The target is the Asp23/Gls24 family envelope stress response protein from Erysipelotrichaceae.

Target sequence: MLNENNAMMVPDQYGQIVYNRSVFSAIARNVVEETEKVEVAETSKLFSSSHITRIEDGKLYISIPVRIAYNANVSDVCTGLQSRIFETISYMTDYKPEDIEIQVVGFIF

Starting binder sequence: SFYFPEEALLEFAEKVRNDEHLYHPAKALKQYVEAVGDPRVRDVAIRKVRKILTPEQFEQFMKYVEEVEAQ

In silico complex, binder last:
């Protein structure tokens, strides 16, 4: 890899595709933004990719801070987000993230 | 798994102090205890919530906690 901390190299039929870490951050953010009763807790896009994703030893770890609607079921929302982020990344890149953590940092009133 | 810090639960209780809305932080307490996976954190969190609420609000909160736990 050109930079082991910033990109995932994914084999495909004709060689390899290099995904910048920010691609995975954007996917995770979009999944949350498309989900009702939840929002991403960080507002600054200048640093969002450095706070959401981490690549270590060729493995992708995702940790995204969210606020959840005060009347929603926290466990159901979080489990649903984890599944959808995993499925979306797997489908779009053919790479399966090592871990997806949802950080419940607050609530929407 | 998901990360649910105690601070988020306490802030929730602080922001929704009126009687009927206290059901939601009571429900969140149960989910917090489940996320941590250690029942001992329940009573610690409840003692901290008591410091945030008036005695009347805390009494109502505990009624909701018991209701949620009985479900």
């Amino acid at each position: 890899m050109l930079n082991e901390n910033n990109a995932m190299m994914v084999p495909d039929q004709y060689g390899q595709i290099v995904y910048n870490r920010s691609v995975f951050s954007a996917i995770a953010r979009n999944v949350v933004e498309e989900t009702e009763k939840v929002e991403v807790a960080e507002t600054s896009k200048l640093f969002s990719s450095s706070h959401i994703t981490r690549i270590e030893d060729g493995k992708l770890y995702i940790s995204i801070p969210v606020r959840i609607a005060y009347n929603a079921n926290v466990s159901d929302v979080c489990t649903g987000l984890q599944s959808r982020i995993f499925e979306t990344i797997s489908y779009m890149t053919d790479y399966k993230p090592e871990d997806i953590e949802i950080q419940v940092v607050g609530f929407i009133f | 798994s998901f990360y649910f810090p105690e601070e988020a639960l306490l802030e929730f209780a602080e922001k929704v102090r009126n009687d009927e809305h206290l059901y939601h932080p009571a429900k969140a307490l149960k989910q917090y205890v489940e996320a941590v996976g250690d029942p001992r954190v329940r009573d610690v969190a409840i003692r901290k919530v008591r410091k945030i609420l008036t005695p009347e609000q805390f009494e109502q909160f505990m009624k909701y906690v018991e209701e949620v736990e009985a479900q």

Every structure and effect described here comes from a computed prediction of the interface, and none has been measured.

## Positions 11 and 12

What happens if the binder's first helix takes E11→D/F12→Q? Predicted binding is reduced. One change shortens an acidic side chain, and the other trades an aromatic ring for a polar amide. Losing the ring could remove a useful hydrophobic surface, but neither this variant nor the start has a reliable position on the target, so there are no contacts to compare. The start remains the best design so far.

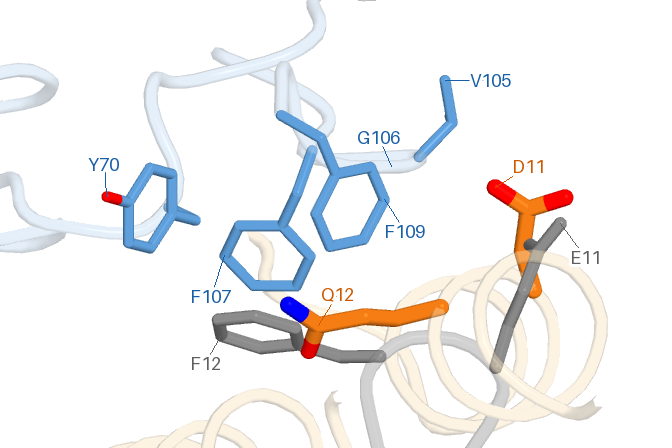
Binder changes E11→D/F12→Q near target Y70, F107 and F109, with old side chains in gray, new ones in orange and target residues in blue. These views use one predicted model apiece and draw its polar contacts as dashes; the discussion ignores those that don't recur across predictions.

## Positions 3 and 8

How about Y3→L/A8→E, in the binder's strand and first helix? The predicted effect is negative. Leucine lacks tyrosine's ring and hydroxyl, while glutamate puts a charge where there was only a methyl group. Such a charge would be costly to bury, although with the binder's placement still uncertain, that explanation is a guess.

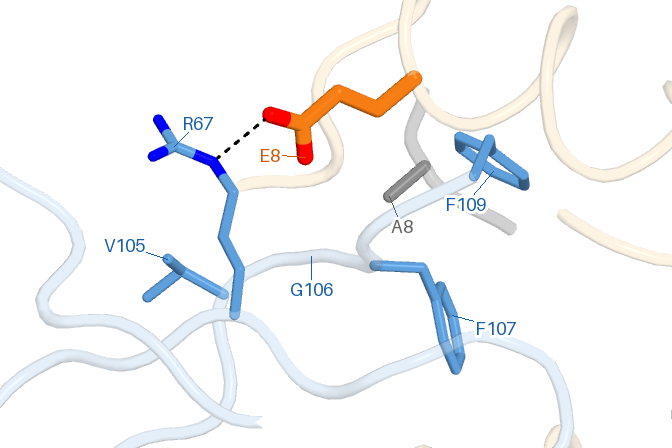
A8→E near target R67, V105 and F107, with the old binder laid onto the new pose.

## Positions 4 and 15

Suppose the binder gives up a ring in its loop and gains one in its first helix: what does F4→M/K15→F do? It reduces predicted binding. Methionine is hydrophobic but more flexible than phenylalanine, and the second change replaces a positive charge with an oily ring. No dependable complex emerges to explain the result, and the starting sequence stays.

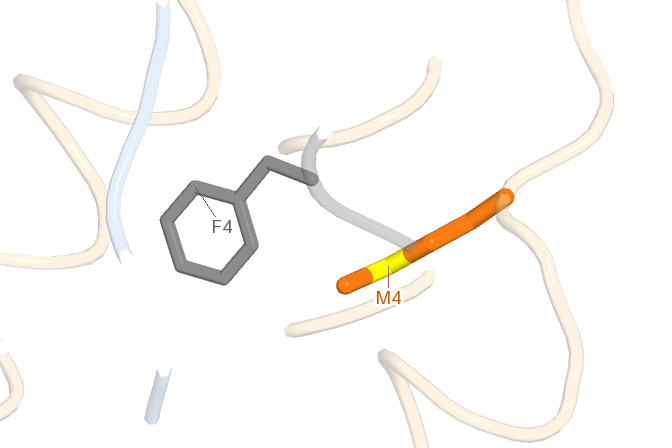
F4→M, with the old binder laid onto the new pose and no target residue near enough to draw.

## Positions 8 and 24

What should we expect from A8→V/H24→Y? Predicted binding is improved, and both changes carry forward into the best design so far. The binder now has a well-defined position. Its V8, in the first helix, rests against target V105 and F107, while its Y24, in the second, meets target Y70 and N71. Valine offers more hydrophobic surface than alanine, and tyrosine a broader ring than histidine. Either could help seat the binder, and this variant cannot separate them.

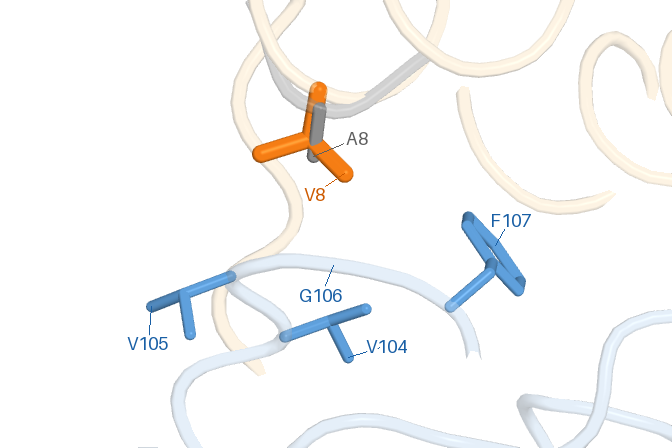
A8→V beside target V104, V105, G106 and F107.

## Positions 15 and 31

How does this design respond to K15→S/Q31→R? The predicted effect is strongly negative. Before the changes, binder K15 lies against target F109, and binder Q31 touches target V74 while hydrogen bonding to its backbone and to target N73. Afterward, the binder cannot be placed reliably. Serine may be too short to reach the ring, and arginine may fit poorly where a neutral amide made those bonds.

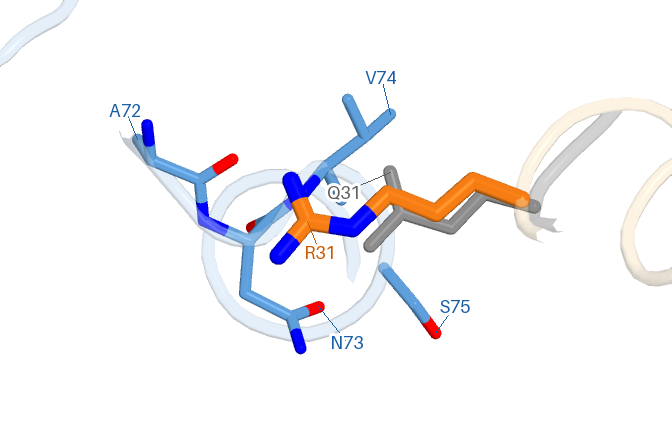
Q31→R near target N73, V74 and S75, with the variant laid onto the earlier design's pose.

## Size at positions 8 and 24

What comes of larger side chains, with V8→L/Y24→W? Predicted binding is sharply reduced. The contacts of binder V8 with target V105 and F107, and of binder Y24 with target Y70 and N71, give way to an uncertain arrangement. Both changes preserve the general chemistry, which suggests that size or shape is limiting at one site or both.

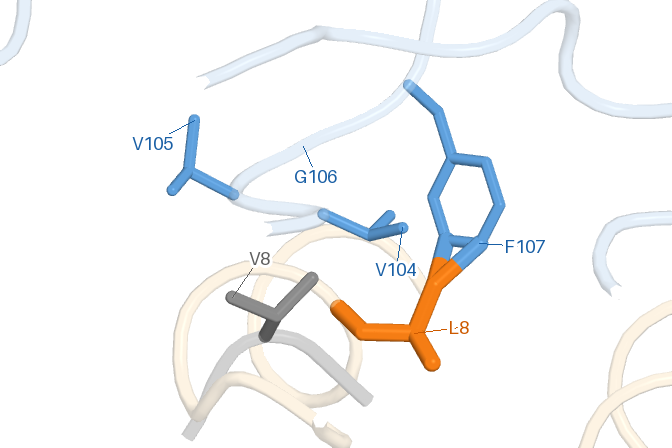
V8→L alongside target V104, V105, G106 and F107.

## Positions 8 and 12

And if position 8 shrinks while position 12 gains a hydroxyl, in V8→A/F12→Y? Here the predicted effect is negative, and the binder no longer settles convincingly. Alanine probably covers less of target V105 and F107 than valine does. Binder F12 sits among three target rings, Y70, F107 and F109, where an added hydroxyl might lack room or a hydrogen bond partner.

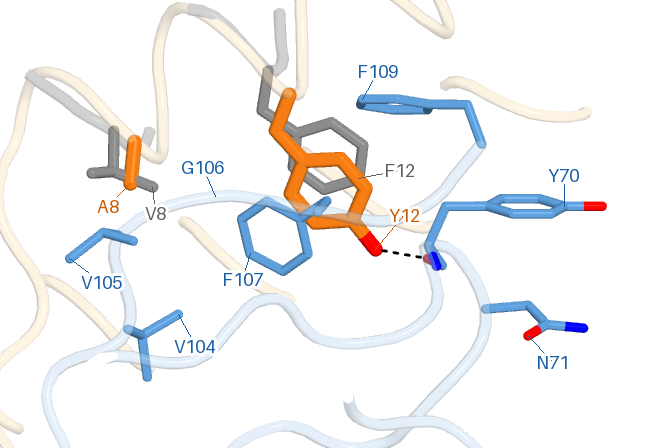
V8→A/F12→Y with target residues including Y70, V105, F107 and F109.

## Positions 12 and 15

With binder V8 left in place, how does F12→Y/K15→E fare? Predicted binding is greatly reduced. Both original residues touch target F109, but the variant yields no trustworthy contacts. Lysine can lay its hydrocarbon stem and positive charge against an aromatic ring, whereas glutamate is shorter and negative. That may add to any cost of the tyrosine, though neither change is tested alone.

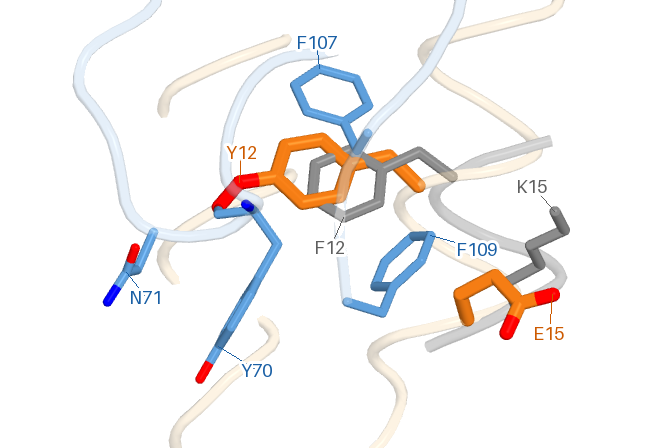
F12→Y/K15→E near target Y70, N71, F107 and F109.

## Positions 3 and 4

What if two binder rings become very small residues, through Y3→G/F4→S? The predicted effect is large and negative, leaving the binder's position unresolved. In the best design so far, binder Y3 touches target E101 and Q103, and its backbone hydrogen bonds to target I102 and V104, pairing strand with strand. Binder F4 nestles against target V74, V104 and F107. Glycine may loosen the strand, and serine would leave that hydrophobic patch largely uncovered.

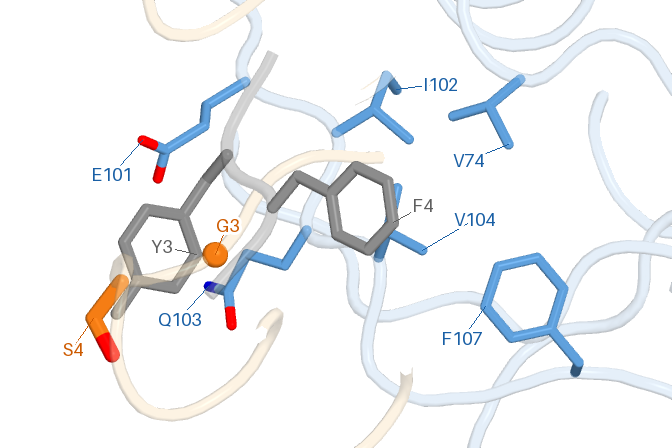
Y3→G/F4→S near target V74, E101 through V104, and F107, with the variant laid onto the earlier design's pose.

## Positions 3 and 31

Which way does Y3→H/Q31→M move things? Predicted binding is reduced, and the complex becomes too uncertain to read. Histidine keeps a ring for the site beside target E101 and Q103, but it generally favors strands less than tyrosine. Methionine is close to glutamine in size, yet cannot reproduce its hydrogen bonds to target N73 and the V74 backbone. Either difference could be responsible.

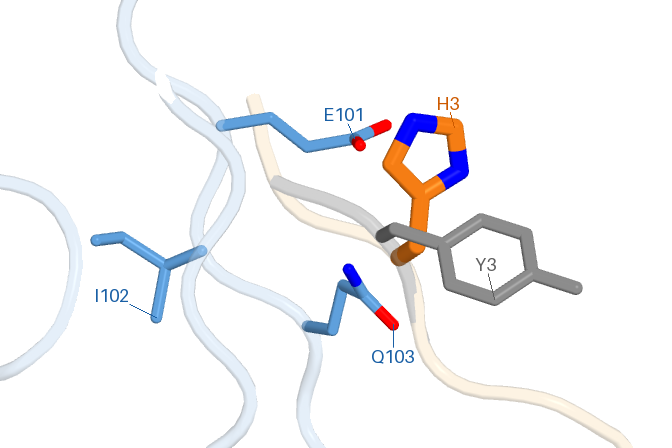
Y3→H beside target E101, I102 and Q103.

## Positions 3 and 27

What about Y3→R/K27→G, in the binder's strand and second helix? Predicted binding is greatly improved, and both changes join the best design so far. Binder R3 keeps the backbone bonds to target I102 and V104 and the contact with E101, though no longer with Q103. Its positive charge plausibly suits that glutamate, even without a modelled salt bridge.

Binder position 27 makes no lasting target contact before or after, but an indirect contribution from glycine remains possible. Elsewhere, binder E34 gains a hydrogen bond to target S75, and binder Q31 loses its bond to target N73.

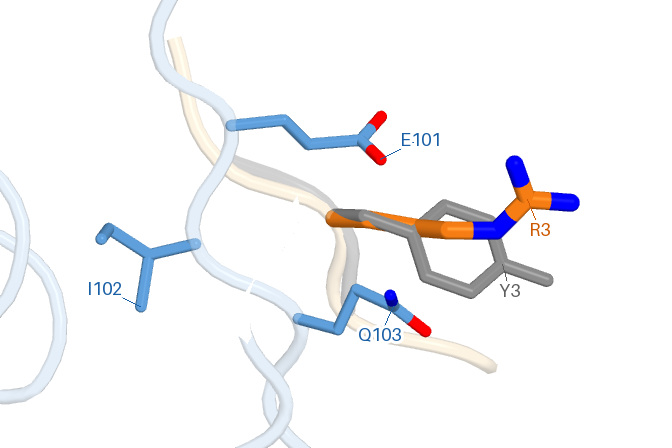
Y3→R next to target E101, I102 and Q103.

## Positions 12 and 24

On this new background, what does F12→Y/Y24→R bring? It brings a steep reduction in predicted binding. Binder F12 and Y24 both lean on target Y70, so the variant alters two neighbors of the same ring, and no clear binding arrangement survives. Arginine may be a poor substitute for tyrosine's flat face. Every variant containing F12→Y has lost ground, which casts suspicion on the hydroxyl, but always in company with another change.

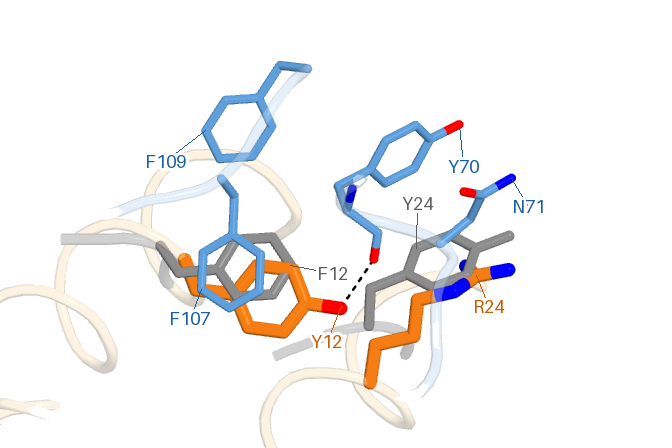
F12→Y/Y24→R around target Y70, N71, F107 and F109.

## Positions 31 and 43

How do two glutamates, Q31→E/D43→E, affect the binder? Their predicted effect is strongly negative, and its placement becomes unreliable. Binder Q31 touches target N73 and V74 and hydrogen bonds to the V74 backbone. Glutamate has almost the same shape, but it carries a charge and lacks the amide's hydrogen bond donor. Since binder D43, in the third helix, has no consistent target contact, position 31 seems the likelier cause.

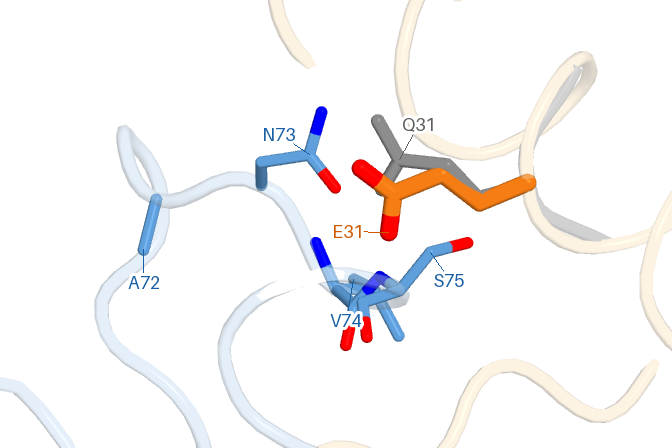
Q31→E near target N73, V74 and S75, with the variant laid onto the earlier design's pose.

## Positions 2 and 24

What follows from F2→H/Y24→K? Predicted binding is much reduced. Binder F2 fits against V74, S75 and C78 on a target helix and I102 on a target strand, a mostly nonpolar site that probably suits histidine less well. Lysine, meanwhile, removes the binder ring that meets target Y70 and N71. The variant has no settled position from which to judge either loss.

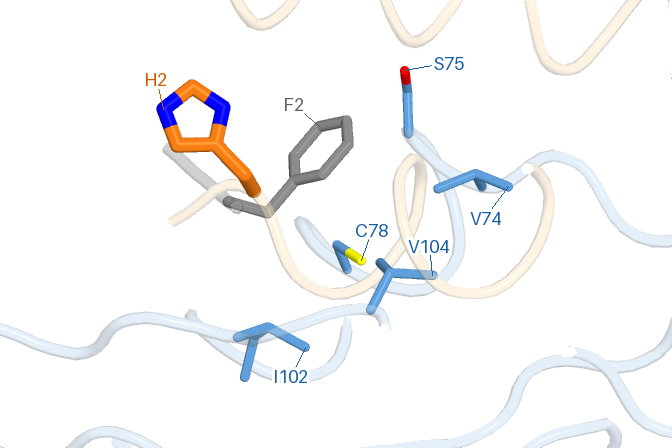
F2→H near target V74, S75, C78 and I102, with the variant laid onto the earlier design's pose.

## Positions 1 and 3

What does S1→H/R3→E do at the start of the binder chain? The predicted effect is strongly negative, although the binder stays docked. Its first residue still hydrogen bonds through the backbone to target Q82, and its third still pairs with target I102 and V104. What differs is that binder E3 puts a negative charge close to target E101. Repulsion is the natural inference, though the histidine may also contribute.

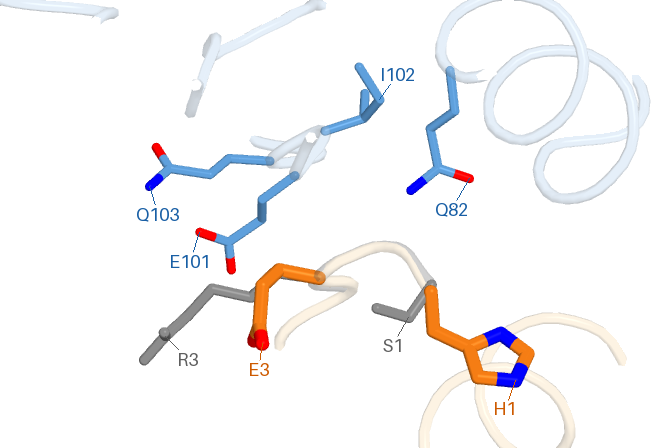
S1→H/R3→E with target Q82, E101, I102 and Q103.

## Positions 12 and 31

If one binder helix loses a phenylalanine and another gains one, in F12→D/Q31→F, what is the balance? Predicted binding is heavily reduced, with no dependable fit to the target. Aspartate would bring a small, charged group among target Y70, F107 and F109, where shedding its water should be costly. Phenylalanine at binder position 31 adds bulk and cannot make glutamine's hydrogen bond to the backbone of target V74.

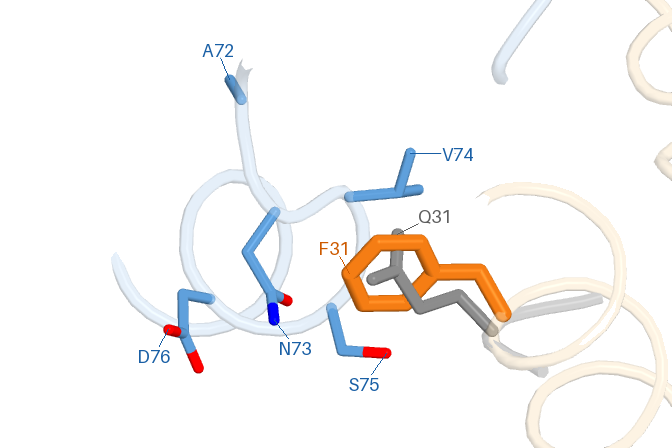
Q31→F near target A72 through D76, with the variant laid onto the earlier design's pose.

## Polarity at positions 3 and 4

Where does R3→E/F4→N leave the design? It leaves predicted binding far lower. Glutamate would again face target E101, while asparagine would offer a polar amide to the hydrophobic target residues V74, V104 and F107. The earlier variant with binder E3 stays docked and this one has no secure position, which hints that binder F4 helps hold the complex together.

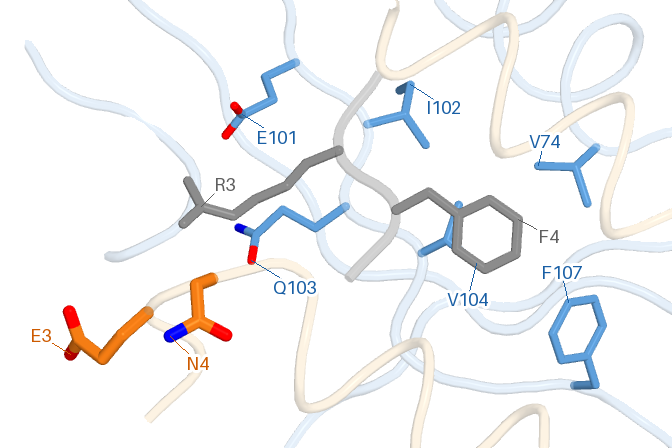
R3→E/F4→N near target V74, E101, V104 and F107, with the variant laid onto the earlier design's pose.

## Positions 2 and 25

What would you expect of F2→Y/P25→L? The predicted effect is positive, and both changes enter the best design so far. Binder Y2 touches the same target residues as phenylalanine: V74, S75, C78 and I102. Binder position 25 has no persistent target contact in either form, but replacing proline may steady the second helix.

Other contacts shift as well. Binder V8 reaches target G106, and binder E20 both touches and hydrogen bonds to target Y70. Binder V16 leaves target F109, and binder Q31 loses its contact with target N73 and its bond to the V74 backbone. These shifts do not reveal which change produces the gain.

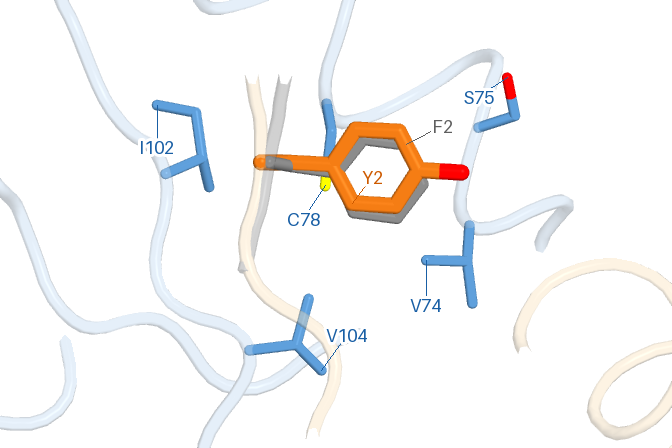
F2→Y among target V74, S75, C78, I102 and V104.

## Positions 2 and 4

How do two valines compare with two rings, in Y2→V/F4→V? Predicted binding is reduced. Of its former target partners, binder position 2 keeps only C78, and binder position 4 keeps only V104. Binder S1 gains a backbone hydrogen bond with target I100, apparently too little to compensate. Valine is hydrophobic, but it seems too short to span these surfaces, and the changes are not kept.

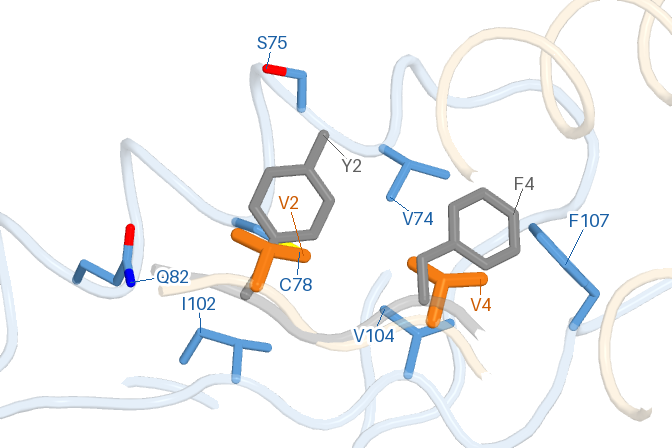
Y2→V/F4→V with target residues including V74, C78, I102, V104 and F107.

## The resulting design

The best design overall carries F2→Y/Y3→R/A8→V/H24→Y/P25→L/K27→G. Its interface is confidently modelled, and its predicted binding is greatly improved over the start.

Final binder sequence: SYRFPEEVLLEFAEKVRNDEHLYYLAGALKQYVEAVGDPRVRDVAIRKVRKILTPEQFEQFMKYVEEVEAQ

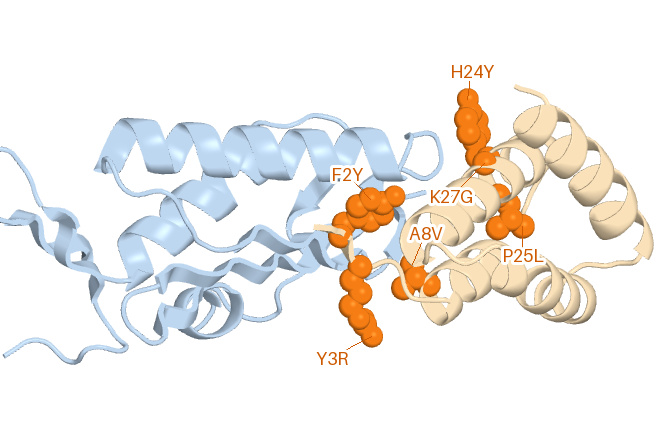
The whole final complex, with the target in pale blue, the binder in pale orange and side chains that differ from the start as orange spheres.

So what does this target want from a binder? The predictions favor a short strand, binder positions 1 to 3, whose backbone pairs with target I102 and V104 and also bonds to target Q82. They favor aromatic side chains at binder positions 2 and 4, with tyrosine spanning target V74, S75, C78 and I102, and phenylalanine covering target V74, V104 and F107. Between them, arginine is the preferred residue among those tried, perhaps because target E101 is nearby, although the two have no direct contact in the final model.

Along the binder's helices, the predictions favor a compact valine at position 8 against target V104 through F107, and phenylalanine at position 12 among target Y70, F107 and F109. Binder K15, E20, H21 and Y24 surround that aromatic patch, with lysine's long chain on target F109 and tyrosine's ring on target Y70 and N71. A neutral glutamine suits binder position 31, where it ends up touching target V74 and bonding to the S75 backbone. Binder L25 and G27 accompany gains without any demonstrated role of their own.

Because the changes come in pairs, each single preference is an inference. Taken together, the predictions argue against a negative charge facing target E101, small or strongly polar residues at binder positions 2 and 4, added polarity at 12, extra bulk at 8 and 24 together, a basic side chain at 24, and giving up the lysine at 15 or the amide at 31.